User: The target is glutaminyl-tRNA synthetase from Polaribacter, possibly just one domain of it.

Target sequence: MKKIIILSFIALLACNQKSKVSVLEAPIACGQCMFELDSEEGCSLAVKVLDKPYFVDGFGIDDFGDAHDEKTGFCNVVRTAKIKGVIENDRFVASSIIMVD

Starting minibinder: SLELVNEMAEKIKKLVENNSADEVVDIIVEELRSKYGMSEEEVEEMLFLLQVKLMDDPDPRVQEVVQAIIDYLNALN

Reply: All structures and binding outcomes here are computed from models of the target with the binder, not measured.

User: What happens when binder Asn77 changes to Arg?

Reply: Predicted affinity increases, making this the running best. At the binder's tip, Asn77 only grazed target Lys20, while the longer Arg rests against target Ser95. The binder also shifts: its Gln51 now packs against target Ile87 and hydrogen-bonds to that residue's backbone, and its Leu73 meets target Val86. The gain may owe as much to this repositioning as to Arg itself.

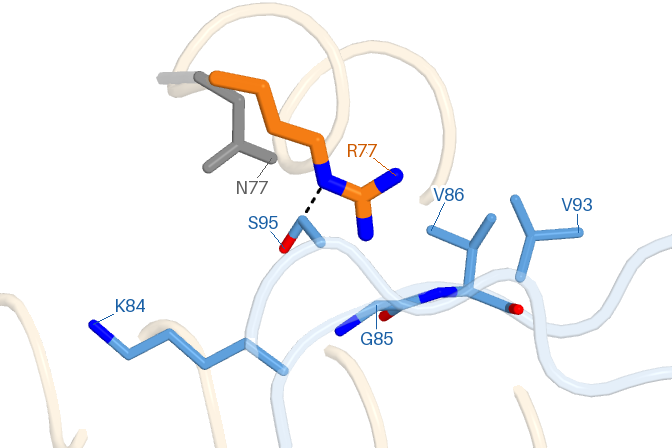
Asn77 to Arg near target Val86, Val93 and Ser95, with the old side chain gray, the new one orange and target residues blue. These views use one predicted model apiece and draw its polar contacts as dashes; the description keeps to bonds found in a majority of the models.

User: And Gln51 to Asn, in the binder's third helix?

Reply: Predicted affinity decreases. One carbon shorter, Asn loses both contacts with target Ile87. The binder moves, bringing its Val5 onto target Leu50 but pulling its Phe48 off target Val49, Ile87 and Phe92. Gln51 stays.

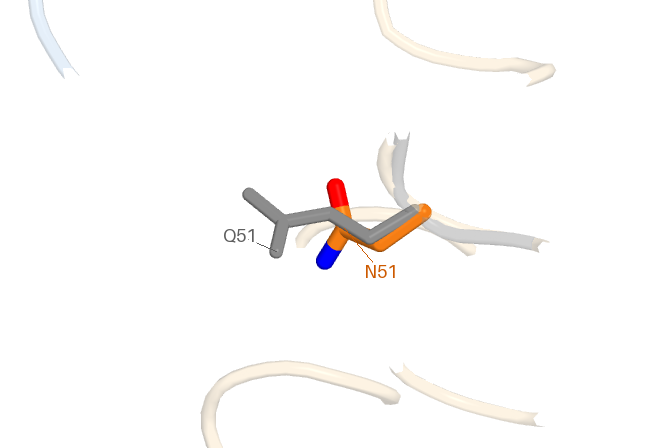
Gln51 to Asn, with no target residue close enough to draw.

User: What about Leu49 to Val together with Asn74 to Gln?

Reply: The pair lowers predicted affinity and is dropped. Val49, in the third helix, keeps Leu's contact with target Leu50 and adds target Leu24. In the fourth helix, Gln74 hydrogen-bonds to target Glu88, which Asn only brushed. These gains don't explain the decline, and neither change can be singled out.

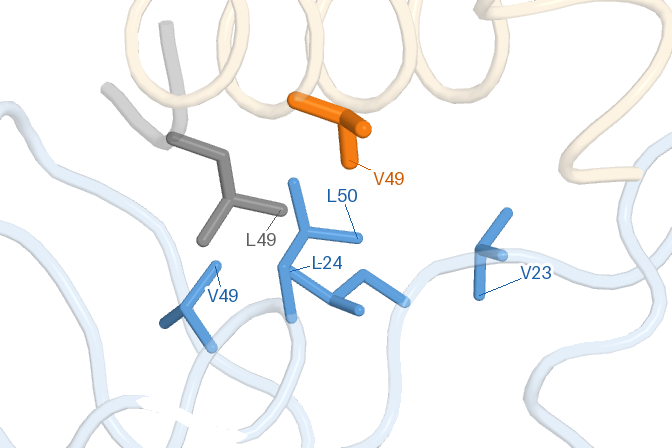
Leu49 to Val beside target Val23, Leu24, Val49 and Leu50.

User: How does Leu49 to Phe fare?

Reply: Predicted affinity decreases sharply, and no reliable binding arrangement emerges. Binder Leu49 lies against target Leu50, where a rigid aromatic ring may fit poorly. Leu stays.

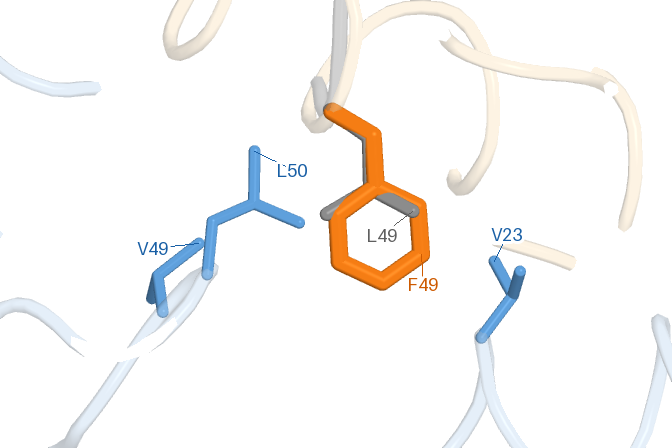
Leu49 to Phe, overlaid on the earlier pose near target Val23, Val49 and Leu50.

User: What does Leu2 to Val do in the first helix?

Reply: It decreases predicted affinity, so Leu is kept. Leu2 just reaches target Leu50, and the shorter Val has no lasting target contact. Losing that touch may matter, as may Val's lower preference for helices.

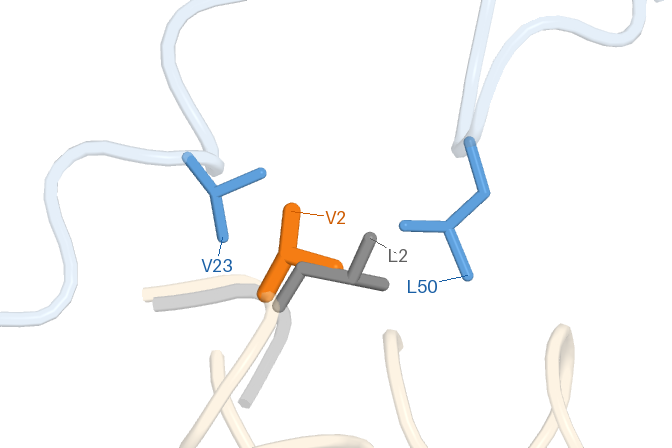
Leu2 to Val near target Val23 and Leu50.

User: And Arg77 to Lys?

Reply: Predicted affinity is essentially unchanged. Lys rests against target Ser95 as Arg does, suggesting that either long, positive side chain serves. The running best keeps Arg.

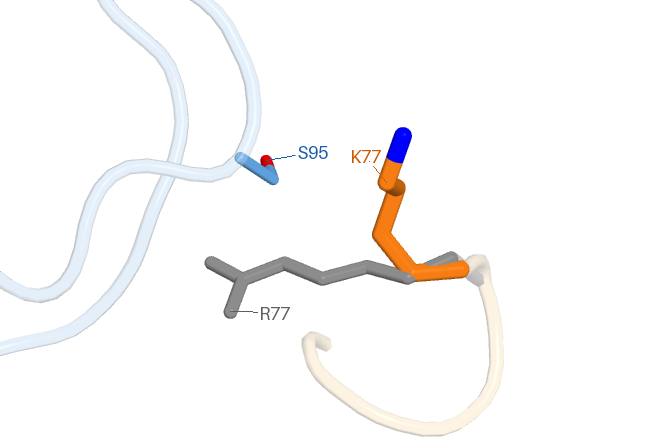
Arg77 to Lys beside target Ser95.

User: What about Arg77 to Asp?

Reply: Here predicted affinity decreases, and Arg again stays. The short, negative Asp loses target Ser95. The binder shifts, and both its Phe48 and Gln51 let go of target Ile87. Length, charge or both may help the tip hold the binder in place.

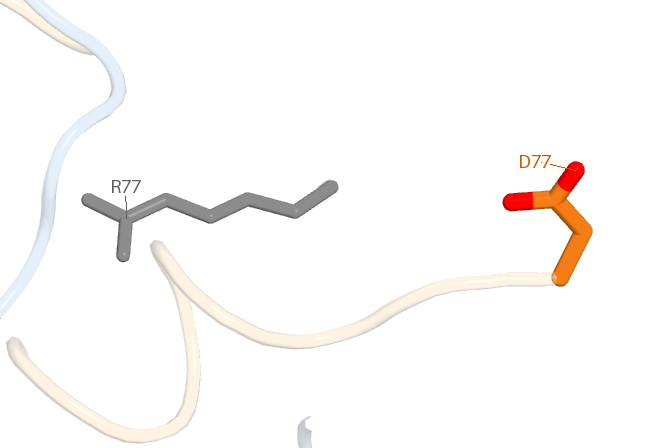
Arg77 to Asp, with no target residue within drawing range.

User: Suppose Gly37 changes to Trp and Lys53 to Val?

Reply: A large decrease in predicted affinity follows, with no dependable pose, so both are discarded. Binder Gly37 sits in a loop without steady target contact, and Lys53, in the third helix, skims target Leu50. Trp could strain the loop or Val could unsettle the helix, but this variant can't separate the two.

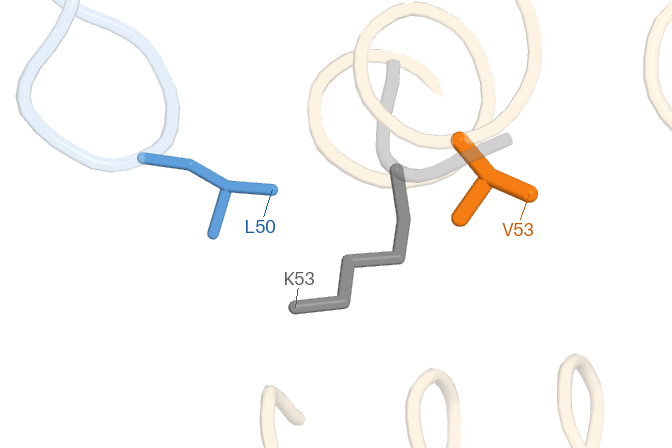
Lys53 to Val, overlaid on the earlier pose beside target Leu50.

User: What about Glu42 to Gln, early in the third helix?

Reply: Predicted affinity decreases, and the binder's placement becomes uncertain. Glu42 lightly touches target Lys20, so removing its negative charge may cost an attraction. Glu is retained.

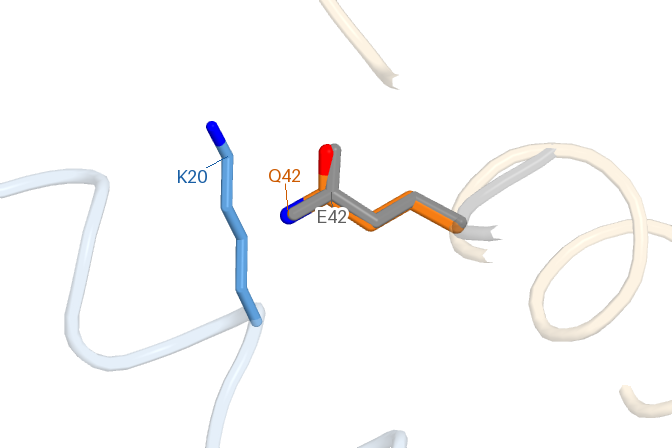
Glu42 to Gln, overlaid on the earlier pose near target Lys20.

User: And Lys53 to Met by itself?

Reply: Predicted affinity decreases steeply, with no convincing pose. Met might seem suited to the hydrophobic target Leu50, and Lys's faint contact there doesn't explain the loss. Its charge may matter to the binder's own structure. Lys stays.

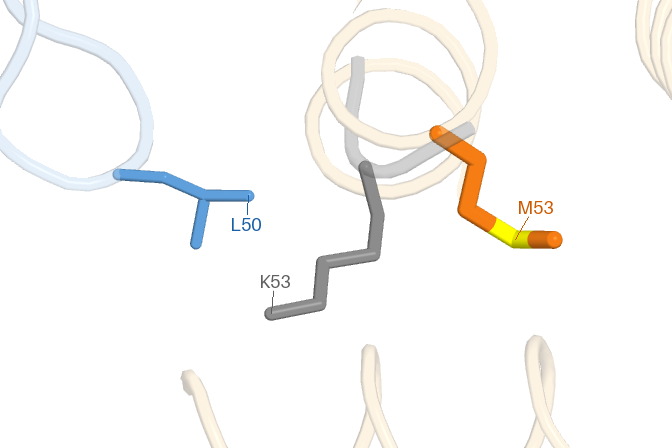
Lys53 to Met, overlaid on the earlier pose next to target Leu50.

User: What happens with Gln51 to Asn plus Val52 to Ala?

Reply: Predicted affinity increases greatly, and both changes enter the running best. Binder Val52 lay against target Val49 and Leu50, whereas Ala touches only Val49. This time Asn51 keeps the packing and backbone hydrogen bond with target Ile87. Binder Phe48 also reaches target Ile83, and binder Asp56 forms a salt bridge with target Lys52, though it sits near the like-charged target Asp90.

Since Asn51 alone lowered predicted affinity, the smaller Ala plausibly lets the helix settle close enough for Asn to reach. Ala52 with Gln51 remains untested.

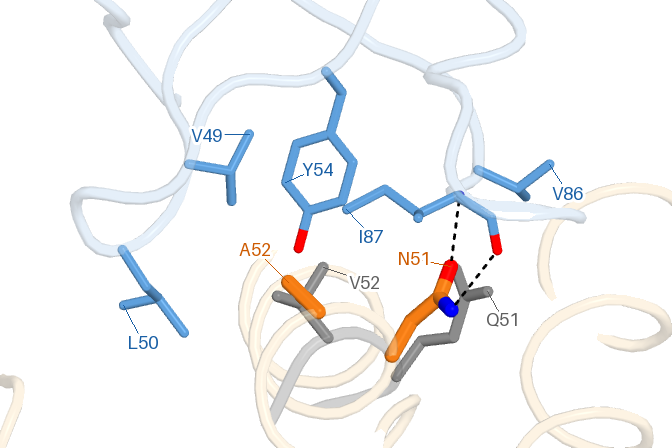
Val52 to Ala and Gln51 to Asn, near target Val49, Leu50, Tyr54, Val86 and Ile87.

User: How about Glu42 to Leu?

Reply: Predicted affinity decreases markedly, and the model finds no trustworthy pose. In the running best, Glu42 rests against target Ser22, a polar neighbor that Leu cannot hydrogen-bond with. Both Gln and Leu remove the charge, which suggests it matters. Glu stays.

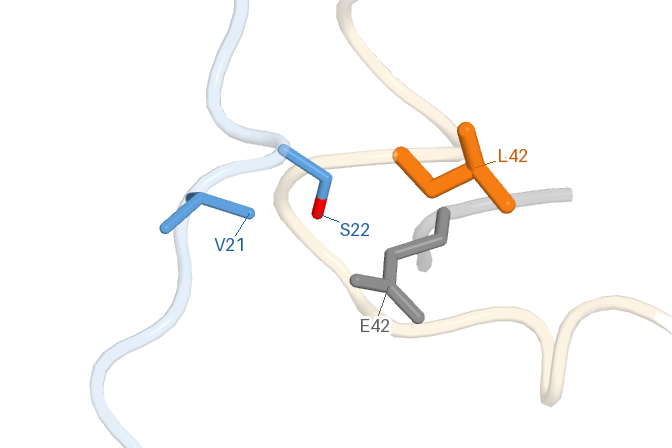
Glu42 to Leu, overlaid on the earlier pose near target Val21 and Ser22.

User: And Asn74 to Trp?

Reply: The result is a large decrease in predicted affinity, so Asn remains. Where Asn grazed target Val86, Trp packs against Val86 and Val93 and hydrogen-bonds to target Glu88. However, binder Phe48 loses target Ile83, and binder Asn51 loses its packing against target Ile87. The bulky ring may gain edge contacts while prying at the center.

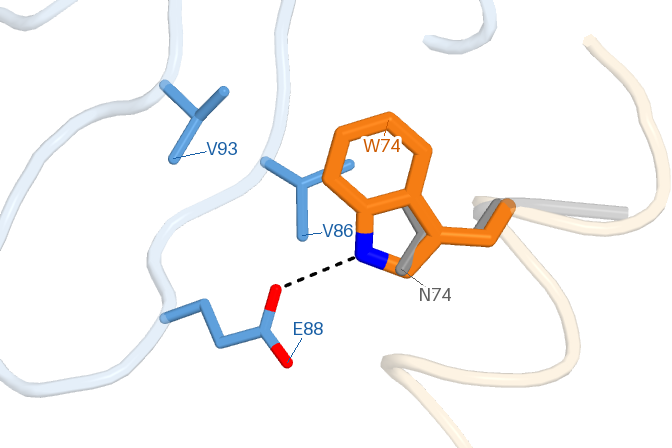
Asn74 to Trp beside target Val86, Glu88 and Val93.

User: What about Ala52 to Val with Arg77 to Asp?

Reply: Together they decrease predicted affinity substantially, and neither is kept. Val52 adds target Leu50 and Ile87 to Ala's contact with Val49, while Asp77 trades a light touch on target Ser95 for one on Lys20. The binder shifts, and its Phe48 loses target Val49, Ile83 and Val86. Val may prop the helix away, but Asp77 was already unfavorable alone, so their shares are unclear.

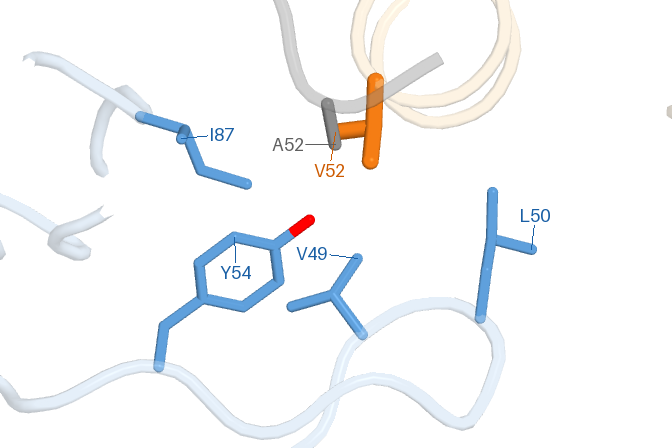
Ala52 to Val among target Val49, Leu50, Tyr54 and Ile87.

User: What does Phe48 to His do?

Reply: Predicted affinity decreases drastically, leaving no reliable pose. From the third helix, Phe48 nestles among target Leu24, Val49, Ile83, Gly85, Val86, Ile87 and Phe92. The smaller, polar His is probably a poor match for this hydrophobic patch. Phe stays.

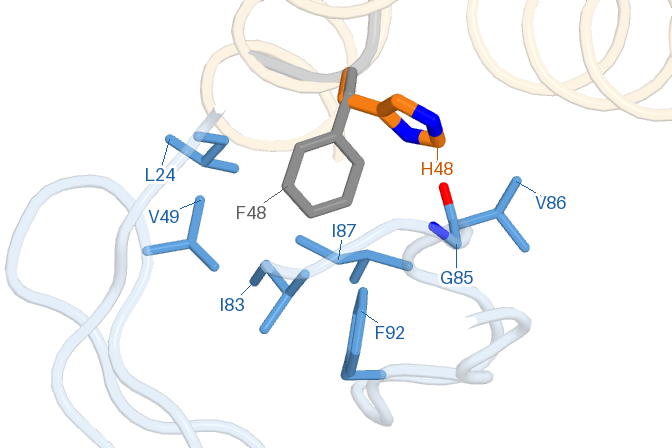
Phe48 to His, overlaid on the earlier pose among target Leu24, Val49, Ile83, Ile87 and Phe92.

User: And Met55 to His?

Reply: Predicted affinity increases, and His55 joins the running best. Near the end of the third helix, Met lay against target Tyr54, Ile87 and Asp90. His gives up Tyr54, keeps the other two, adds target Asn89 and hydrogen-bonds to Asp90's backbone. A ring that can both pack and hydrogen-bond seems to suit this polar target loop.

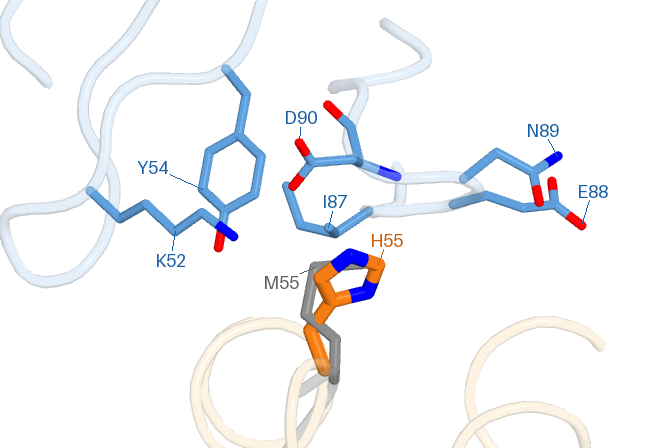
Met55 to His near target Tyr54, Ile87, Asn89 and Asp90.

User: What about Ser1 to Gln along with Phe48 to Tyr?

Reply: Predicted affinity decreases heavily, so the running best stands. Neither residue at position 1 contacts the target steadily. Tyr48 keeps only target Gly85 and Val86, losing Val49, Ile83, Ile87 and Phe92. Binder Asn51 gains target Val86, but Leu73 loses it, and His55 no longer packs against target Asn89 and Asp90. Burying Tyr's hydroxyl is the likelier problem, although the changes aren't tested separately.

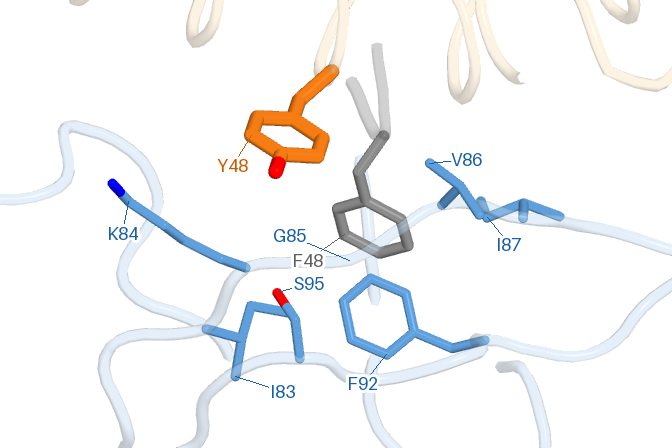
Phe48 to Tyr near target Ile83, Gly85, Val86, Ile87 and Phe92.

User: And Tyr36 to Phe, in the second helix?

Reply: There is a large decrease in predicted affinity, and Tyr is kept. Neither side chain makes steady target contact, so the interface offers no explanation. The hydroxyl may support the binder's own fold.

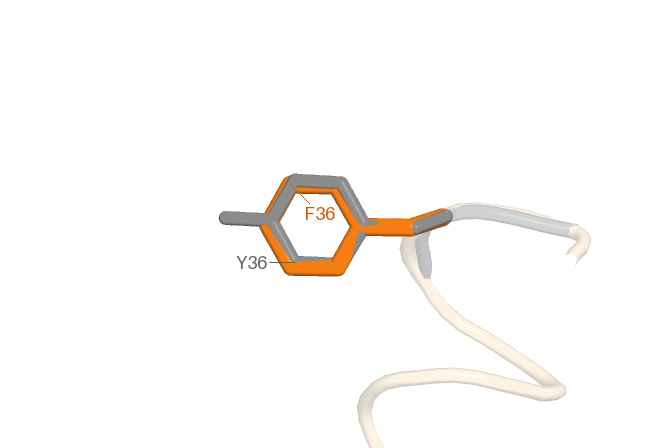
Tyr36 to Phe, with no target residue near enough to show.

User: Which design is best overall?

Reply: The one combining Gln51 to Asn, Val52 to Ala, Met55 to His and Asn77 to Arg. Its predicted affinity is far above the starting design's, and its interface is modeled with confidence.

Final sequence: SLELVNEMAEKIKKLVENNSADEVVDIIVEELRSKYGMSEEEVEEMLFLLNAKLHDDPDPRVQEVVQAIIDYLNALR

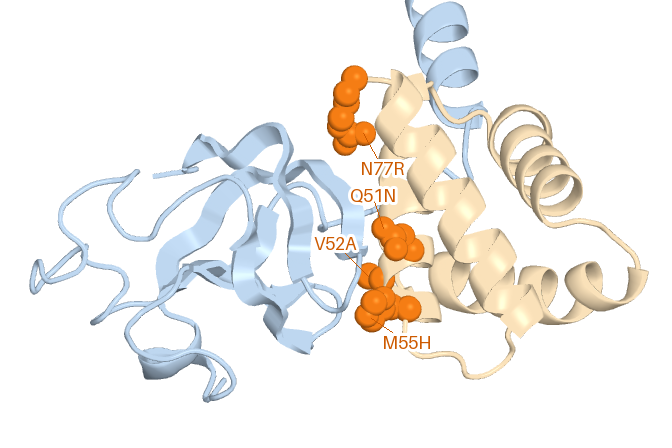
The final complex, with the target pale blue, the binder pale orange and side chains that differ from the start as orange spheres.

User: What does this target want from a binder?

Reply: The predictions favor an interface carried by the third helix. At its center, Phe48 supplies a nonpolar ring for the hydrophobic patch around target Val49, Ile83, Ile87 and Phe92. Asn51, paired with a small Ala52, hydrogen-bonds to the backbone of target Ile87, and His55 does the same at target Asp90. Binder Leu49 and Lys53 rest against target Leu50, while binder Asp56 pairs with target Lys52.

Around this center, binder Ile70 and Leu73 cover target Val86. The models prefer a long, positive residue at position 77, where Arg ends up hydrogen-bonded to target Ser95, and they favor keeping Leu2, Tyr36 and Glu42 despite their limited or absent target contact.

They disfavor polar rings at binder position 48, Phe at 49, Asn51 beside Val52, Met at 53, Trp at 74, Asp at 77 and neutral replacements at 42. Extra contacts at the edge are not predicted to pay off when they loosen Phe48's fit.